# A nanobody against a cupin domain from Mycobacteriales

The target is an (S)-ureidoglycine aminohydrolase cupin domain-containing protein from Mycobacteriales, and the sequence shown may be only one domain of it. Its binding site is a set of strands bearing aromatic, aliphatic and acidic side chains, bordered by loops.

Target sequence: MTHIPAPAEMEPTPIVGATILSGEPKAAGSILYSTPDGRGTVGLFSCTPGKFRFTLEAEEFTHLLAGHIVIETDAGETIDATAGDTYILPAGQSMLIDIRETITDVYLSWSDA

Starting nanobody: QVQLVESGGGLVQAGDSLRLSCAASGRGVNNRRMGWFRQAPGKERERVASISASGGSTDYADSVKGRFTISRDNAKRTLYLQMNTLKPEDTAVYYCAAFLARFFYYWGQGTQVTVSS

This is the structural model for those sequences.
């Protein structure tokens, strides 16, 4: 059994690998847990408004705690999410991320070998 | 804790080749996607190449396709970047990276590559 207490603060982080299209999104995060084998990671994340294009390296379960985000994949699928929504994001597909109100989310990322 | 140490950088002339190595250690490093990033003075760090944990899938920035090859040897816990036909525009500090989650990577301290004309 593992208890993960709420972090006191999140670390500001660059949006590495993203192409900024508008605004000045400012991201922060905290890694809450990583499996010993390196295959799974749970994180907490926040980001201020802005629009950017990004490709995830790994498939991801995301639960939105606060804010408003719109995500569009290259295949034309669209997510428009607010607090309480849960979604799965694919690995390897370019996505247009439109943060309309500062978000906070918790996510689980896992990788295939 | 993952630790990454780059080597193989140096000063070369345009048209030369150079091979970078990254020694990786830490729990689960062989199960992580890895990559090379670079940062020229006054510019943002940019992705150069990435490779899946197994080595079966690779991806490259357009500016290096056909010239650079990423590879890994999981038995040796080593990541490589073979850089052929080097140009002055390839001058940068090159960073080994191991993917953690979302926008988060473990980083090496970097190795300088300088390509003179």

Residues are numbered sequentially along each chain, without an antibody numbering scheme. The nanobody's CDR3 loop lies against the strands, while CDR1 and parts of the framework meet the surrounding loops. All structures here are computed, and the effects on binding are predictions that no experiment has tested. Each mutant is built on, and compared with, the best design so far, called the incumbent. Edited positions always belong to the binder.

## The bordering loops and the start of CDR3

Tyrosine in place of Ser54, in CDR2, ranks about level with the starting design, which remains the incumbent. The serine only grazes target Ala113, whereas the ring rests against it. So small a partner probably offers little extra surface to bury.

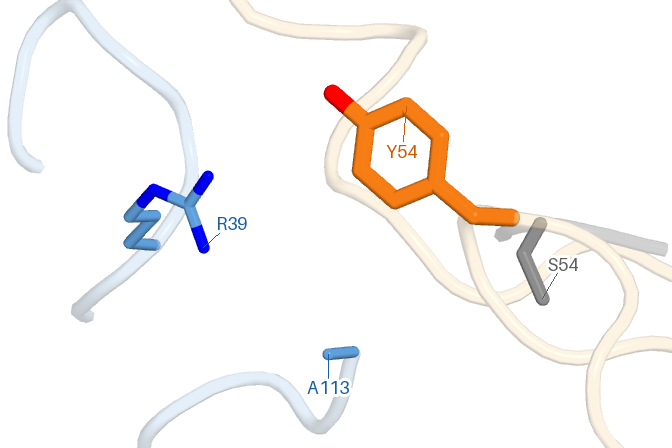
Tyrosine in place of Ser54 near target Arg39 and Ala113, with the old side chain gray, the new one orange and target residues blue. Dashes in these pictures mark polar contacts in a single prediction; the text counts only contacts that most of the models share.

A CDR1 mutant with lysine in place of Asn31 and glutamine in place of Arg32 scores far below the incumbent. Asn31 hydrogen-bonds to target Arg39 and to the backbone of target Asp37. Lysine still lies against that arginine but forms neither bond, and brings positive charge alongside positive charge. Position 32 merely brushes target Gly38 before and after, so the lysine is the likelier cause, though the edits are not separated.

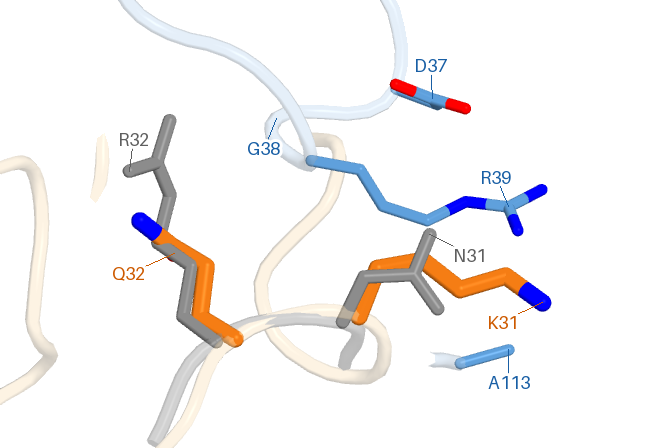
Lysine in place of Asn31 and glutamine in place of Arg32, with target Asp37, Gly38 and Arg39.

In CDR3, tyrosine in place of Phe99 with proline in place of Leu100 is predicted to bind more weakly. Phe99 covers target Glu57 and Ala58, but the tyrosine meets only the glutamate, which also loses its hydrogen bond to binder Tyr105. Proline keeps the leucine's contact with target Ile31 and its backbone bond to target Thr41. Either edit could be shifting the loop.

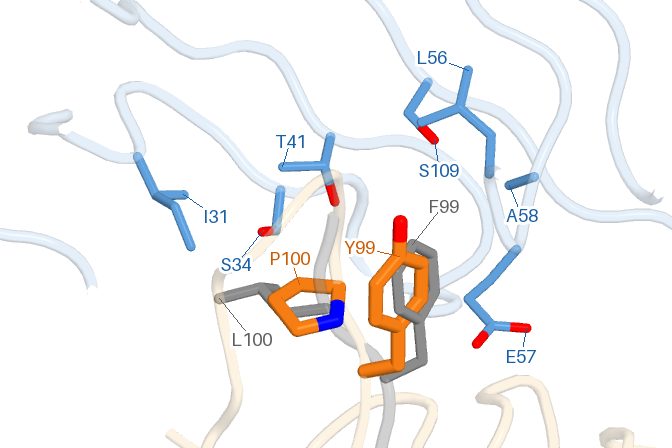
Tyrosine in place of Phe99 and proline in place of Leu100, with target Ile31, Thr41, Glu57 and Ala58.

Glycine in place of Ser54 is predicted to be harmless but no help, and is not kept. Like serine, it hardly reaches target Ala113. Since neither a large ring nor the absence of a side chain matters, this position appears to contribute little.

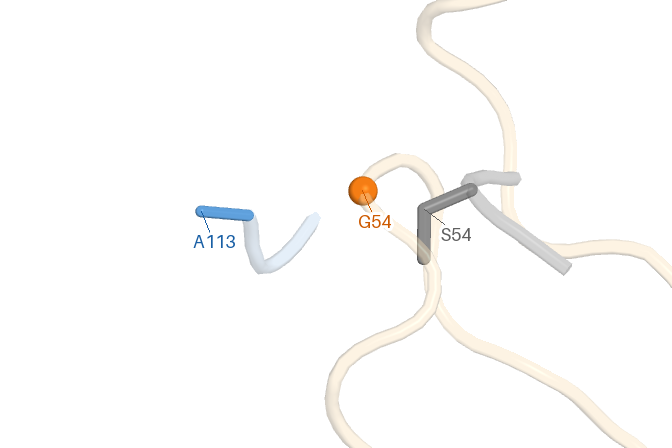
Glycine in place of Ser54 beside target Ala113.

## CDR3 and the strands around target Glu60

Histidine in place of Arg32, combined with serine in place of Arg102, ranks worse. Arg102 in CDR3 forms salt bridges with target Glu60 and Asp105, hydrogen-bonds to target Thr62, and lies along target Phe45 and Tyr107. Of these partners, the short serine keeps only Glu60, through a hydrogen bond, and Tyr107. His32 makes no lasting contact, and the backbone bond from binder Leu100 to target Thr41 disappears. The loss cannot be assigned to one edit.

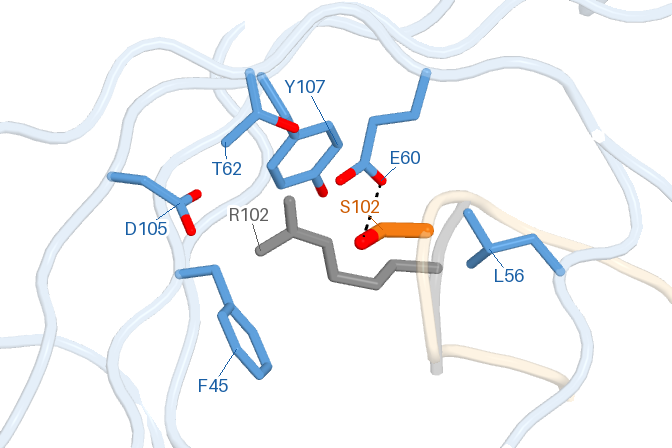
Serine in place of Arg102, with target Phe45, Glu60, Thr62, Asp105 and Tyr107.

With threonine in place of Arg102, the mutant scores about the same as the incumbent, which stays. Threonine gives up the salt bridges but hydrogen-bonds to target Glu60 and leans on target Phe54. Elsewhere, binder Arg32 gains a bond to target Ser34, and the backbone of binder Phe103 bonds to target Thr13. These gains may compensate, as may being spared the cost of stripping water from a charged group.

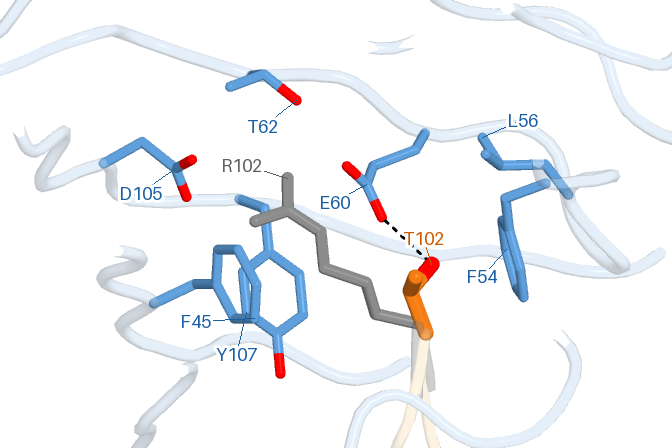
Threonine in place of Arg102, with target Phe45, Phe54, Glu60 and Asp105.

Arginine in place of Ser54 and asparagine in place of Arg102 together leave the ranking essentially unchanged, and neither is retained. Arg54 sits near the like charge of target Arg39. Asn102 touches target Leu56 and hydrogen-bonds to target Glu60 and the backbone of target Glu57 and Ala58. The bonds to target Ser34 and Thr13 appear again, while binder Arg33 and Arg47 let go of target Glu57. Gains and losses seem to cancel.

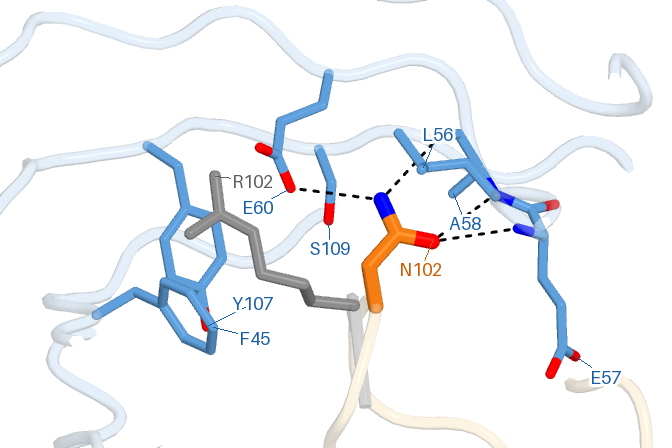
Asparagine in place of Arg102, with target Leu56, Glu57, Ala58 and Glu60.

A mutant carrying lysine in place of Phe99 and histidine in place of Ala101 ranks far worse. In the incumbent, Ala101 fits against target Thr41 and Tyr107, and Phe99 against target Glu57 and Ala58. The mutant cannot be placed reliably on the target, so its contacts are unknown. Crowding by the histidine and loss of the phenyl ring are both plausible causes.

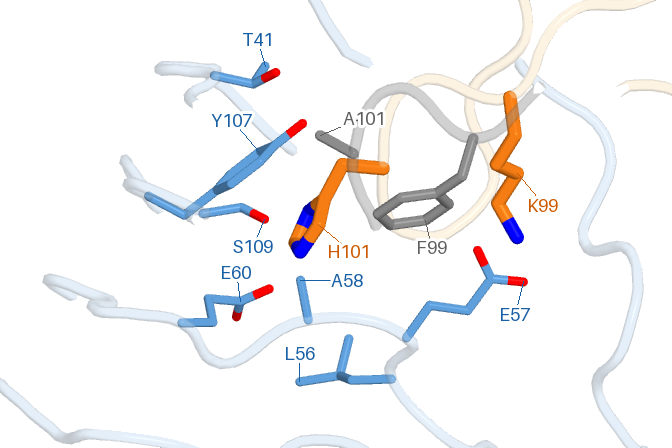
Lysine in place of Phe99 and histidine in place of Ala101, with target Thr41, Glu57, Ala58 and Tyr107.

## CDR1 and the middle of CDR3

Asparagine in place of Gly28, along with tyrosine in place of Phe104, is predicted to bind more tightly, and this mutant becomes the incumbent. Gly28 only skims the target loop from Pro36 to Gly38. Asparagine bonds to the backbone of Pro36 and rests on the rest of that stretch. Tyr104 preserves the ring's contacts with target Thr13, Gly29 and Ile31, and adds a hydrogen bond to the Gly29 backbone. Each edit adds a polar contact without sacrificing packing, but their shares of the gain are unknown.

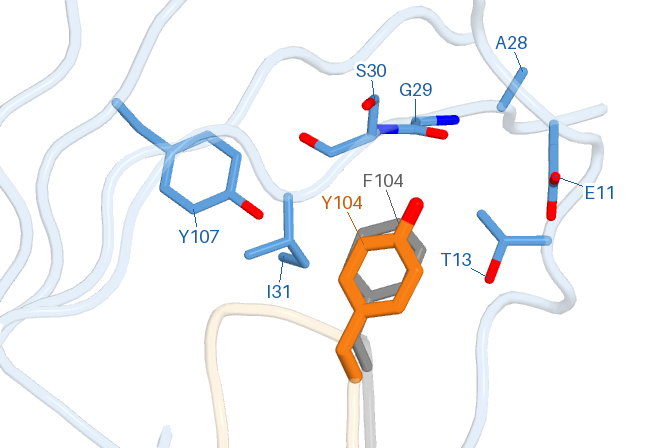
Tyrosine in place of Phe104, with target Thr13, Gly29 and Ile31.

Alanine in place of Arg32 with tyrosine in place of Phe103 scores below the new incumbent. Ala32 loses the arginine's faint contact with target Gly38. Phe103 nestles among target Ile15, Phe45, Phe52 and Phe54, and tyrosine keeps all but Phe52. Its hydroxyl finds no bonding partner on the target, which may be costly in such oily surroundings, although the alanine could also contribute.

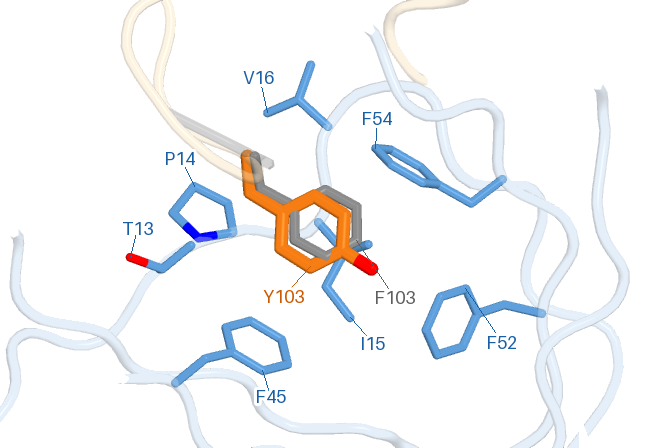
Tyrosine in place of Phe103, with target Ile15, Phe45, Phe52 and Phe54.

Leucine in place of Arg102 is predicted to be harmful. It packs against target Phe45, Phe54 and Tyr107, and its backbone bonds to that tyrosine, but it offers nothing to target Glu60 or Asp105. Binder Ser50 also loses a bond to target Glu57. Threonine and asparagine both bond to Glu60, which suggests that hydrophobic packing cannot replace a polar partner for this carboxylate.

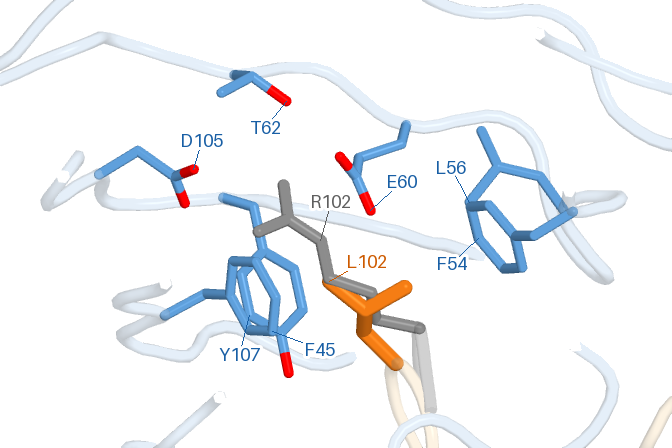
Leucine in place of Arg102, with target Phe45, Phe54, Glu60, Asp105 and Tyr107.

## Target Glu57 and the neighboring CDR3 contacts

Arginine in place of Asp59, in CDR2, ranks better and is carried forward into the incumbent. The aspartate scarcely meets target Gly92. Arginine forms a salt bridge with target Glu57, bonds to its backbone and lies across target Ala91 and Gly92. The gain probably comes from exchanging a short acid for a long, positive side chain that can reach the glutamate.

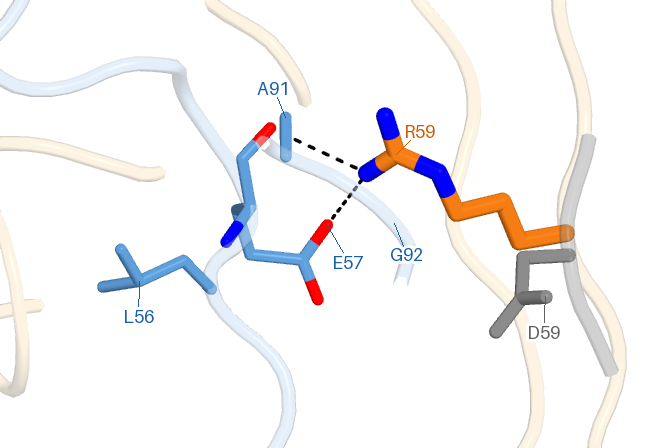
Arginine in place of Asp59, with target Glu57, Ala91 and Gly92.

On its own, proline in place of Leu100 ranks worse. The backbone bond to target Thr41 survives, but the leucine's packing against target Ile31 and Thr41 is gone, and binder Tyr105 slips off target Glu57. The earlier proline mutant falls behind even with its Ile31 contact intact, so proline's restriction of the backbone may be part of the cost.

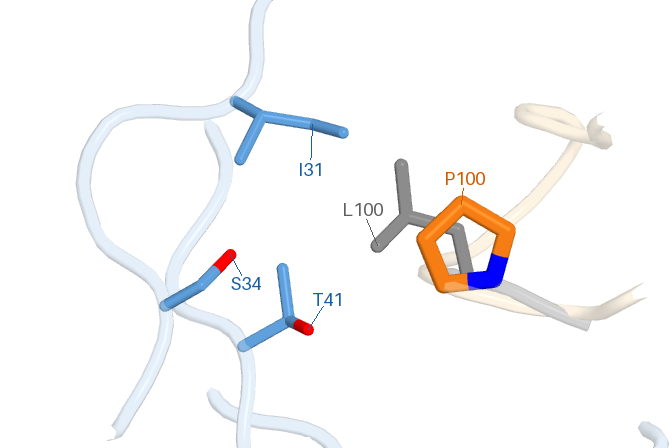
Proline in place of Leu100, with target Ile31, Ser34 and Thr41.

The pairing of isoleucine in place of Leu100 and threonine in place of Phe103 scores above the incumbent and replaces it. Isoleucine stays on target Ile31 but gives up both packing and the backbone bond at target Thr41. Threonine keeps target Ile15 and Phe54 while leaving Phe45 and Phe52. These thinner contacts do not explain the gain, and neither edit is tested alone. The result does show that position 103 need not be aromatic.

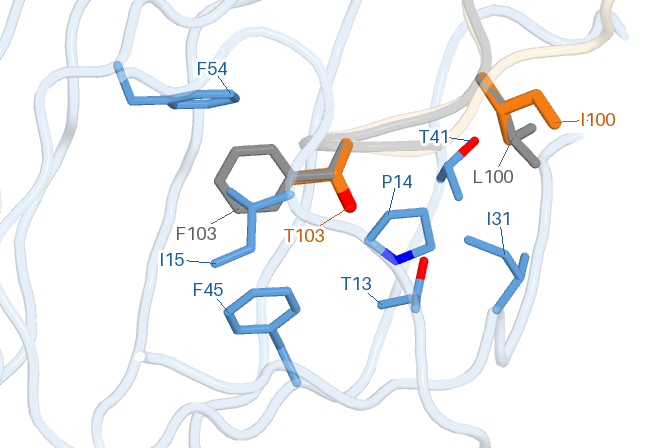
Isoleucine in place of Leu100 and threonine in place of Phe103, with target Ile15, Ile31, Thr41, Phe45 and Phe54.

Weaker binding is predicted for valine in place of Arg59 together with glutamine in place of Tyr104. Valine has no stable contact with the target, so the salt bridge to target Glu57 is lost. Glutamine holds on to target Ile31 but not Thr13 or Gly29. Binder Thr103 picks up target Thr13 and Phase45's ring while leaving target Phe54, evidently without making up the deficit. Both edits remove contacts, and both may matter.

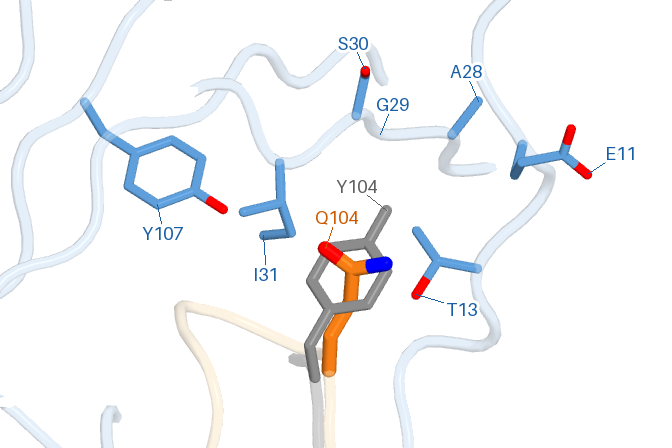
Glutamine in place of Tyr104, with target Thr13, Gly29 and Ile31.

Proline in place of Phe99 drops the design far below the incumbent. It still touches target Glu57 but misses Ala58, as tyrosine does, and binder Arg33 loses a salt bridge that it now makes with that glutamate. The phenyl ring probably both covers this target loop and helps position nearby binder residues, while proline may also distort CDR3.

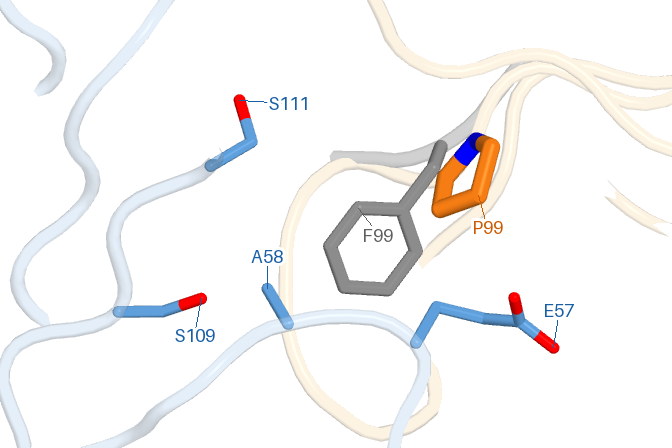
Proline in place of Phe99, with target Glu57 and Ala58.

Glycine in place of Ala101 makes no appreciable difference to the ranking, so alanine stays. Without the methyl group, contact with target Thr41 and Tyr107 becomes marginal. However, the backbone of binder Ile100 gains a bond to target Thr41, and binder Tyr105 bonds to target Glu57, perhaps offsetting the lost packing.

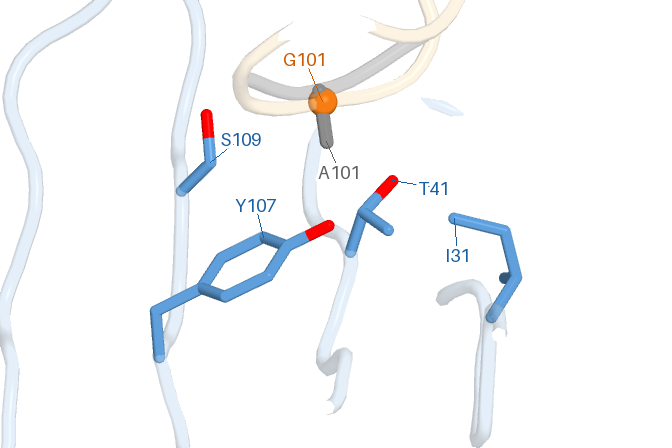
Glycine in place of Ala101, with target Thr41, Tyr107 and Ser109.

Asparagine in place of Arg33 with histidine in place of Arg102 is predicted to bind far more weakly. Arg33 forms salt bridges with target Glu57 and Asp112, whereas asparagine bonds only to the Glu57 backbone. His102 keeps target Phe45 and Tyr107 and hydrogen-bonds to target Glu60, but loses the salt bridges. In CDR2, binder Ser52, Ser54 and Arg59 all lose bonds to the target's backbone. Because threonine is tolerated at 102, the loss of Arg33 is a reasonable suspect, but the histidine is not cleared.

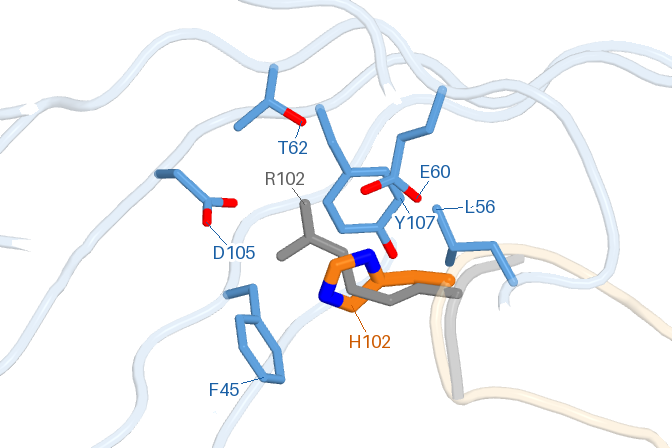
Histidine in place of Arg102, with target Phe45, Glu60, Asp105 and Tyr107.

## The interface as a whole

The best design carries asparagine in place of Gly28, arginine in place of Asp59, isoleucine in place of Leu100, threonine in place of Phe103 and tyrosine in place of Phe104. It ranks far better than the starting nanobody, and its interface is modeled with confidence.

Final nanobody: QVQLVESGGGLVQAGDSLRLSCAASGRNVNNRRMGWFRQAPGKERERVASISASGGSTRYADSVKGRFTISRDNAKRTLYLQMNTLKPEDTAVYYCAAFIARTYYYWGQGTQVTVSS

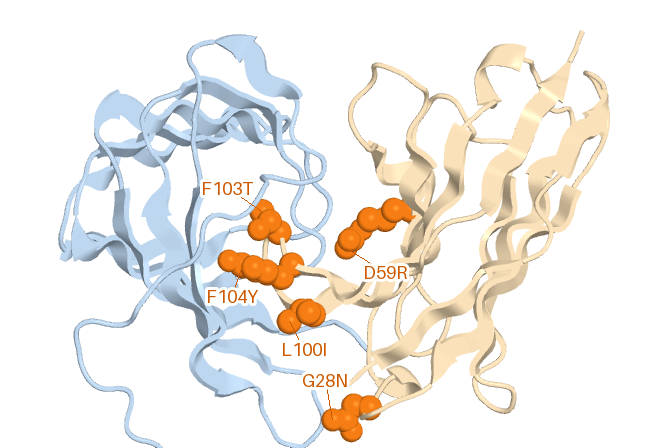
The final complex, with the target pale blue, the binder pale orange and side chains that differ from the start as orange spheres.

The predictions favor positive charge around target Glu57, supplied by binder Arg33, Arg47 and Arg59, with the clearest evidence at position 59. They favor phenylalanine at binder position 99, covering target Glu57 and Ala58. Binder position 102 prefers a polar partner for target Glu60: arginine serves, and threonine does about as well, although the serine and histidine mutants warn that this bond alone is no guarantee.

Evidence from paired edits supports binder asparagines at 28 and 31 against the target loop from Pro36 to Arg39, and tyrosine at 104 over target Gly29. It also supports isoleucine at 100, against target Ile31, together with threonine at 103. Binder position 101 accepts alanine or glycine, and position 54 appears permissive.

The predictions disfavor proline at binder positions 99 and 100 and leucine at 102. Less certainly, they argue against lysine at 31, bulk at 101, tyrosine at 103 and removing the arginines that face the target's Glu57.